# Designing a nanobody against a WYL domain-containing protein

The target is a WYL domain-containing protein from Sphingomonadaceae.

Target sequence: MDDTRLKLMEAIARKRLVTAHYNGQVLTLAPHLLFERRGDLFISALNLNKSWRSDEDPRLGHFKLDGLASIELSEEEFDPLPGFEPAPPREEDTPLLAV

Starting nanobody, numbered sequentially rather than by an antibody scheme: QVQLVESGGGLVQAGDSLRLSCAASGRTLDTGINGWFRQALGKEREFVAVIIASLSATYYTDSVKGRFTISRDNAKNTVYLQMNSLKPEDTAVYYCARLGFVYDPDSGRLVYQDYWGQGTQVTVSS

Nothing here has been measured: every structure and every effect on binding is a model's prediction.

## CDR3 and the target's C-terminal strand

We begin with Y59->A, F101->E and Y112->F in the binder, and predicted affinity decreases sharply. In the starting design, Y59 lies against the target's helix at D2, R5, L6 and M9. The binder's F101 covers target P86 and the strand from P95 to A98, while Y112 rests on target L97 and A98, hydrogen bonding to the latter's backbone. The variant cannot be placed reliably. Losing aromatic surface is a plausible cause, though we cannot separate the swaps.

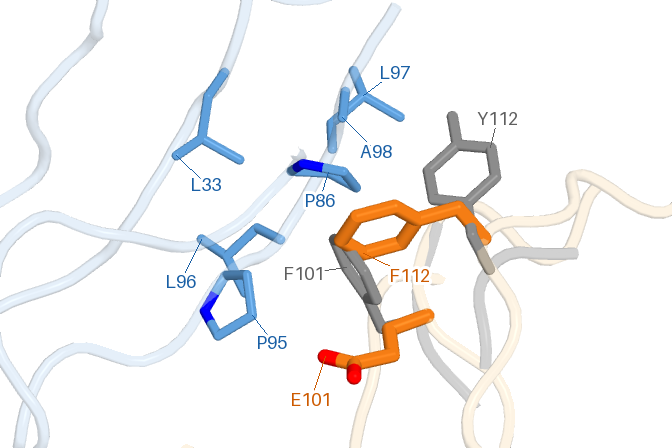
Y112->F and F101->E are overlaid on the earlier pose, with old side chains gray, new ones orange, and target L33, P86 and P95 to A98 blue. The close-ups each come from a single predicted structure, whose polar contacts are dashed; some don't hold up in repeat predictions, and the text doesn't count them.

Next come I33->T, G100->D and Y112->N, which together score far below the start. The binder's I33 sits against target L96, and G100 grazes target L96 and L97. There is no dependable new pose, but all three swaps put polar groups near leucines, where shedding water is probably costly.

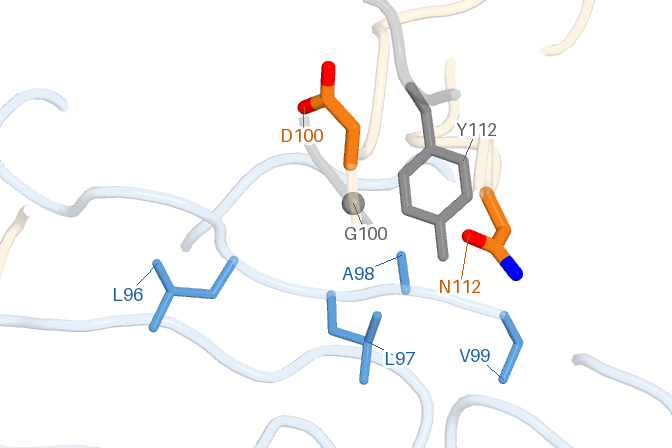
Y112->N and G100->D appear on the earlier pose beside target L96 to V99.

With Y112->D alone, predicted binding is improved, and this becomes the best design so far. The aspartate gives up tyrosine's packing and hydrogen bond, only brushing target A98. Elsewhere, binder I52 settles against target L41, and binder K65 forms a salt bridge with target D2. The local losses don't explain the gain; a small shift across the interface might.

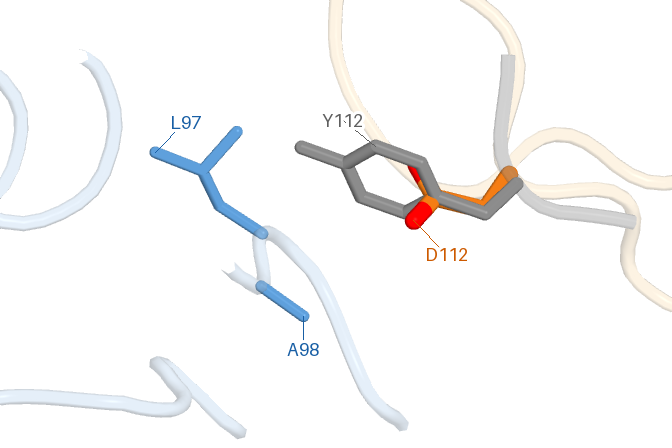
Y112->D is shown with target L97 and A98.

## The aromatic residues of CDR2 and CDR3

Carrying D112 forward, we add L55->F, Y59->V and F101->I. Predicted binding is greatly reduced. Before the swaps, binder L55 contacts target E36, G39 and L41, Y59 covers the target's helix, and F101 both lies along the target's strand and makes a main-chain hydrogen bond with its L96. The variant finds no convincing pose, perhaps because valine and isoleucine cannot replace broad, flat rings.

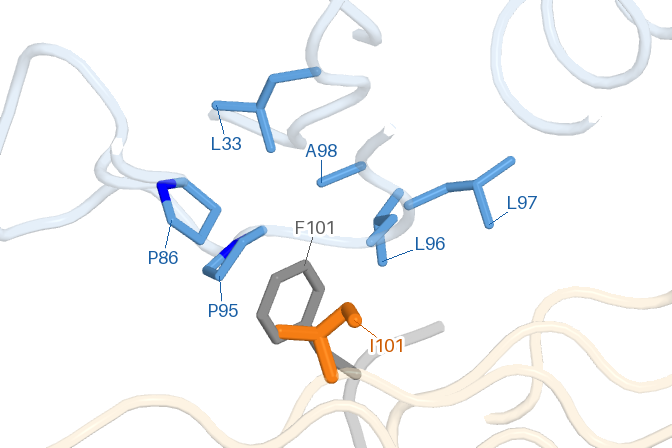
F101->I is superimposed on the earlier pose among target L33, P86 and P95 to A98.

The pair I33->Y and Y59->E also scores far below the best design so far. Without a trustworthy pose, we reason from the old contacts. Tyrosine may crowd target L96, while glutamate removes a ring from target L6 and M9 and brings negative charge near target D2.

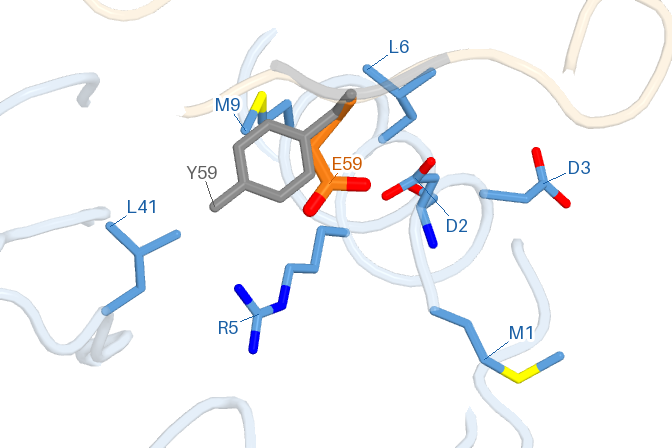
Y59->E is set on the earlier pose, facing target residues including D2, R5, L6 and M9.

What about I33->Y, L55->I and F101->Y? Predicted affinity decreases steeply, and the binder's placement becomes uncertain. Its I33 and F101 both touch target L96, so enlarging both could overfill that region. The effect of L55->I, beside target L41, is hidden in the combination.

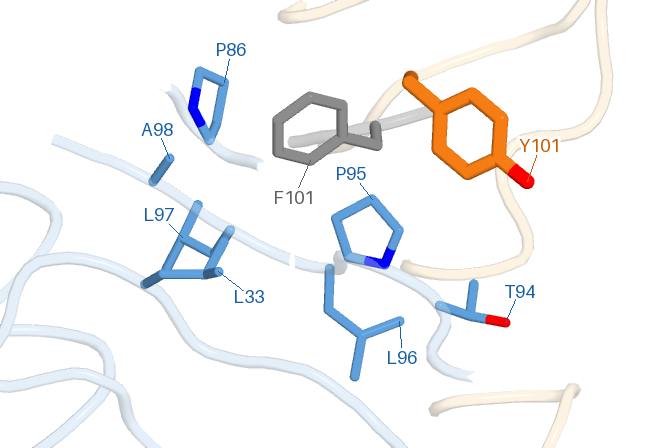
F101->Y is drawn on the earlier pose with target L33, P86 and T94 to A98.

## CDR1 at the rim

The single swap T31->S leaves predicted binding essentially unchanged. Neither side chain holds a lasting contact with the target, so removing a methyl group plausibly matters little. The salt bridge from binder K65 to target D2 disappears, which suggests it is dispensable. We keep T31.

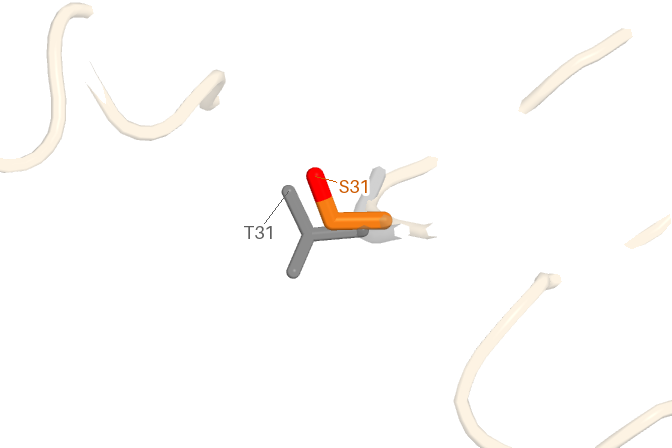
T31->S is shown with no target residue near enough to draw.

## In and around CDR3

A variant with L55->Y, G100->S and F101->W scores far below the best design so far. Every swap adds bulk: the first by target E36, G39 and L41, the others by target L96 and L97. Crowding is a reasonable guess, although no reliable pose emerges to confirm it.

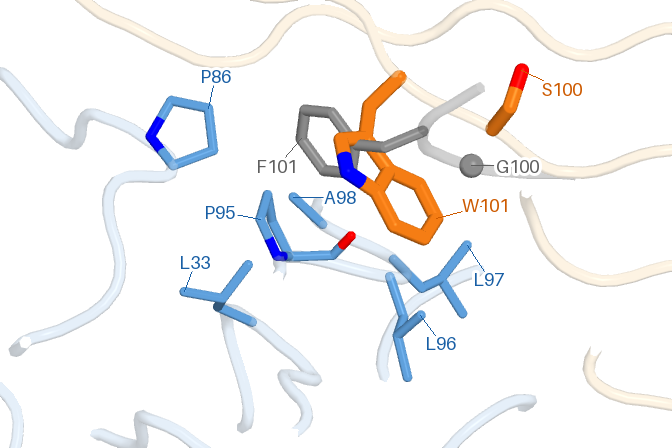
F101->W and G100->S are overlaid on the earlier pose near target L33, P86 and P95 to A98.

When we combine Y59->N with F101->Y, predicted binding is again much reduced. Asparagine offers less surface to target L6 and M9, and tyrosine brings a hydroxyl to the target's proline and leucine patch. Either might explain why the model cannot settle on a complex.

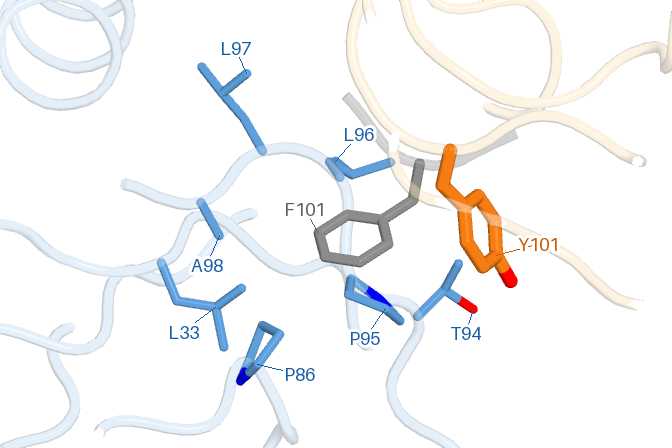
F101->Y sits on the earlier pose beside target L33, P86 and T94 to A98.

Now take D114->E by itself: predicted affinity decreases greatly. The binder's D114 has no persistent partner on the target, and glutamate adds only a methylene group, yet the variant has no dependable pose. The contacts do not explain this.

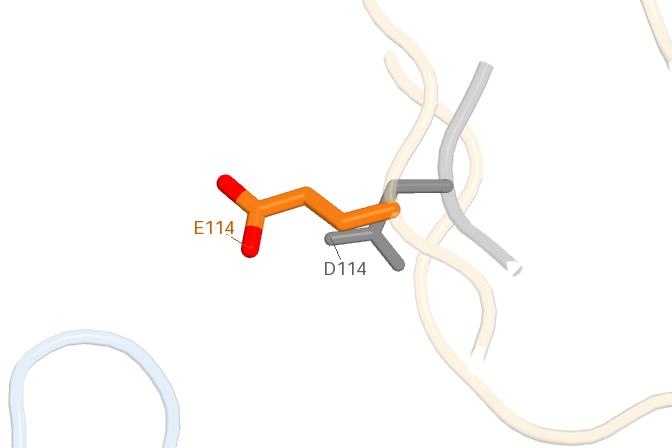
D114->E appears without target residues, as none lies close enough.

F101->E, on its own, scores far below the best design so far. This time we can attribute the loss, and the uncertain pose, to binder position 101. Phenylalanine spreads over target P86 and P95 to A98, a largely nonpolar surface that probably offers little compensation for burying a carboxylate.

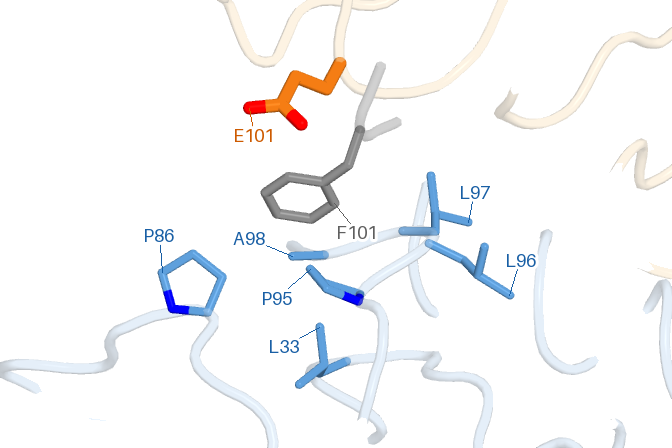
F101->E is placed on the earlier pose amid target L33, P86 and P95 to A98.

With V50->T, L99->A and F101->I, predicted binding is heavily reduced. Threonine puts a hydroxyl where binder V50 meets target L6 and M9. Alanine shortens a side chain that skims target L96 and L97, and isoleucine removes the ring beside them. We have no credible new pose, but both hydrophobic patches may be weakened.

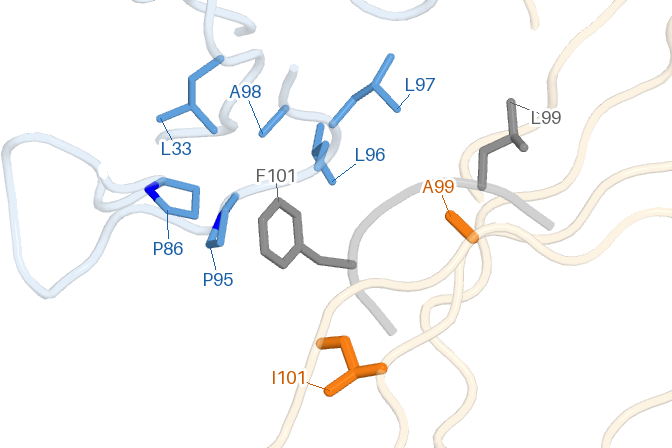
F101->I and L99->A are mapped onto the earlier pose with target L33, P86 and P95 to A98.

## CDR2 and the target's loop at G39

The next variant carries I52->L, L55->K and L110->F, and it scores below the best design so far. Binder K55 makes a salt bridge with target E36 and a hydrogen bond to the backbone of target G39, but loses leucine's packing against G39 and L41. Binder L52 only grazes target M9, L41 and L96, where isoleucine fits snugly against the last two. F110 keeps the contact with target P95, and binder I33 gains one with target L97. The new polar bonds apparently do not repay the looser fit around target L41.

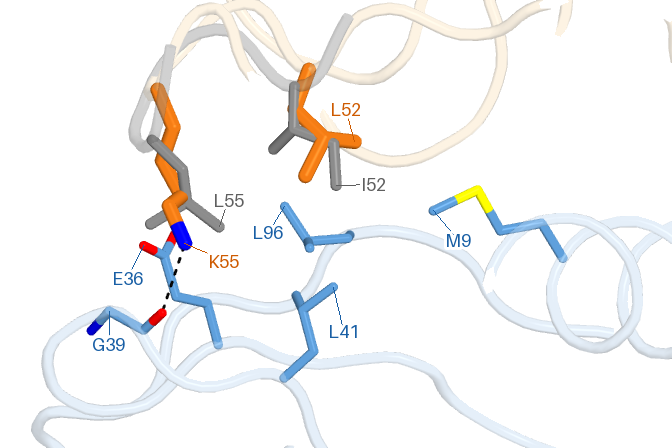
L55->K and I52->L are shown with target M9, E36, G39, L41 and L96.

## The binder's loops along the target's strands

Pairing D112->F with D114->E increases predicted affinity substantially, giving a new best design so far. Where aspartate only brushes target A98, phenylalanine lies against both L97 and A98. Binder E114 still has no stable contact. CDR1 also engages: T31 meets target T94 and hydrogen bonds to the backbone of target P95, and I33 reaches target L97. Meanwhile, binder F101 lets go of target A98.

It is tempting to credit the new ring, but that swap is never tested alone, and tyrosine, also aromatic, scores below aspartate here. Notice too that D114->E is strongly unfavorable by itself, so its effect seems to depend on context.

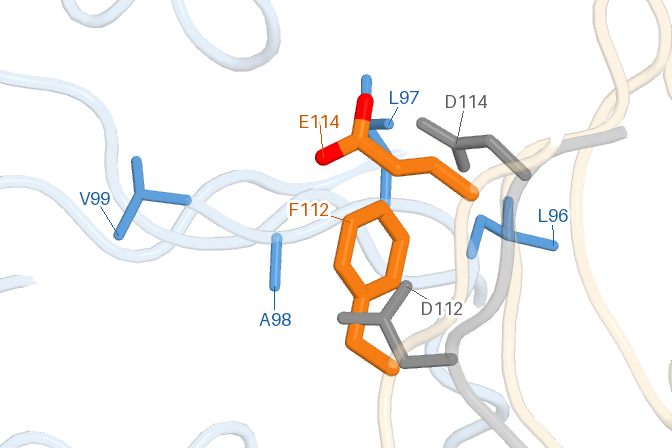
D112->F and D114->E are shown alongside target L96 to V99.

Keeping F112 and E114, we try G32->M, V50->F and F101->I, and predicted binding is sharply reduced. Binder G32 lies just within reach of target P95 and L96, and V50 already meets target L6 and M9, so larger residues may not fit. The ring against target P86 and P95 to L97 goes too. The pose is too uncertain to separate these explanations.

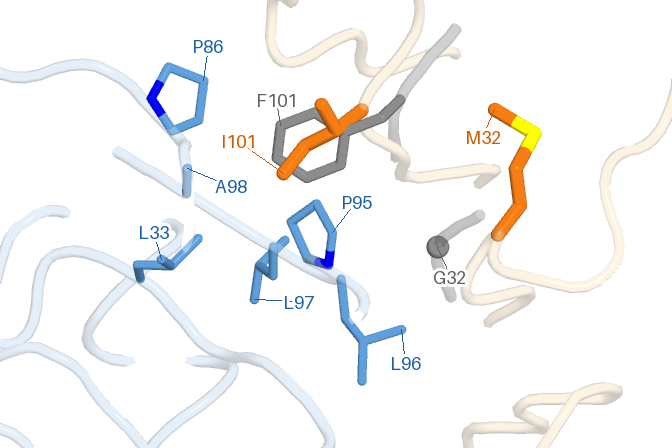
F101->I and G32->M are pictured with target L33, P86 and P95 to A98.

Together, D30->E, T31->S and L55->I score above the best design so far, and all three are kept. Binder position 30 has no lasting contact before or after. S31 retains the hydrogen bond to the backbone of target P95 but no longer rests on target T94. I55 meets target E36, G39 and L41, just as leucine does. Its different branching may fit better, but the contacts show no clear cause for the gain.

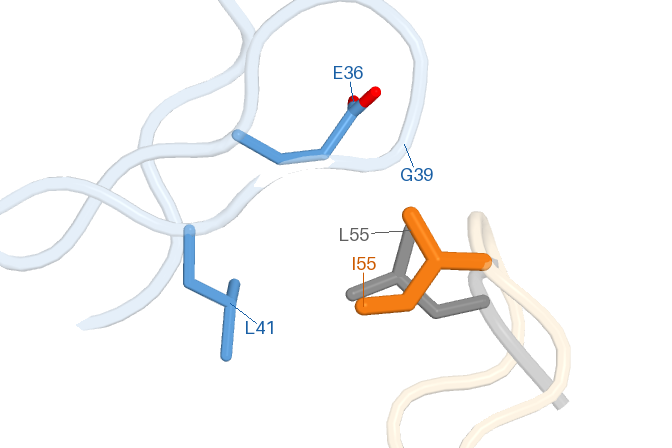
L55->I is shown against target E36, G39 and L41.

## The whole interface

That last variant is the overall best. It differs from the start by D30->E, T31->S, L55->I, Y112->F and D114->E, scores far above it, and has a confidently predicted interface.

Final sequence: QVQLVESGGGLVQAGDSLRLSCAASGRTLESGINGWFRQALGKEREFVAVIIASISATYYTDSVKGRFTISRDNAKNTVYLQMNSLKPEDTAVYYCARLGFVYDPDSGRLVFQEYWGQGTQVTVSS

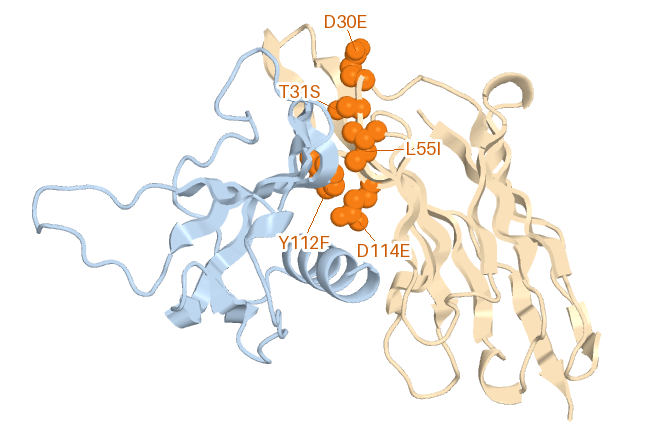
The final complex shows the target in pale blue and the binder in pale orange, with side chains that differ from the start as orange spheres.

So what does this target want? The predictions favor close-fitting hydrophobic cover. On the target's helix, L6 and M9 take the binder's aromatic F47 and Y59 and its compact V50. Along the target's strand, binder F101 covers P95 to L97 and nearby P86, with I33, L99 and F112 gathering around target L97. At target L41, the favored binder residues are aliphatic, I52 and I55. Position 101 has direct evidence against a negative charge; most other preferences are inferred from combined swaps.

Polar contacts border these patches. Binder S31 hydrogen bonds to the backbone of target P95, binder E44 and R45 engage target R14, and binder R109 pairs with target E85.

The predictions disfavor replacing the binder's F101 or Y59, since every variant that does so scores far lower. They also argue against extra bulk or polarity at binder positions 32, 33, 50 and 100, and against trading the fit around target L41 for a salt bridge. At binder positions 112 and 114, they favor phenylalanine and glutamate, best treated as a pair.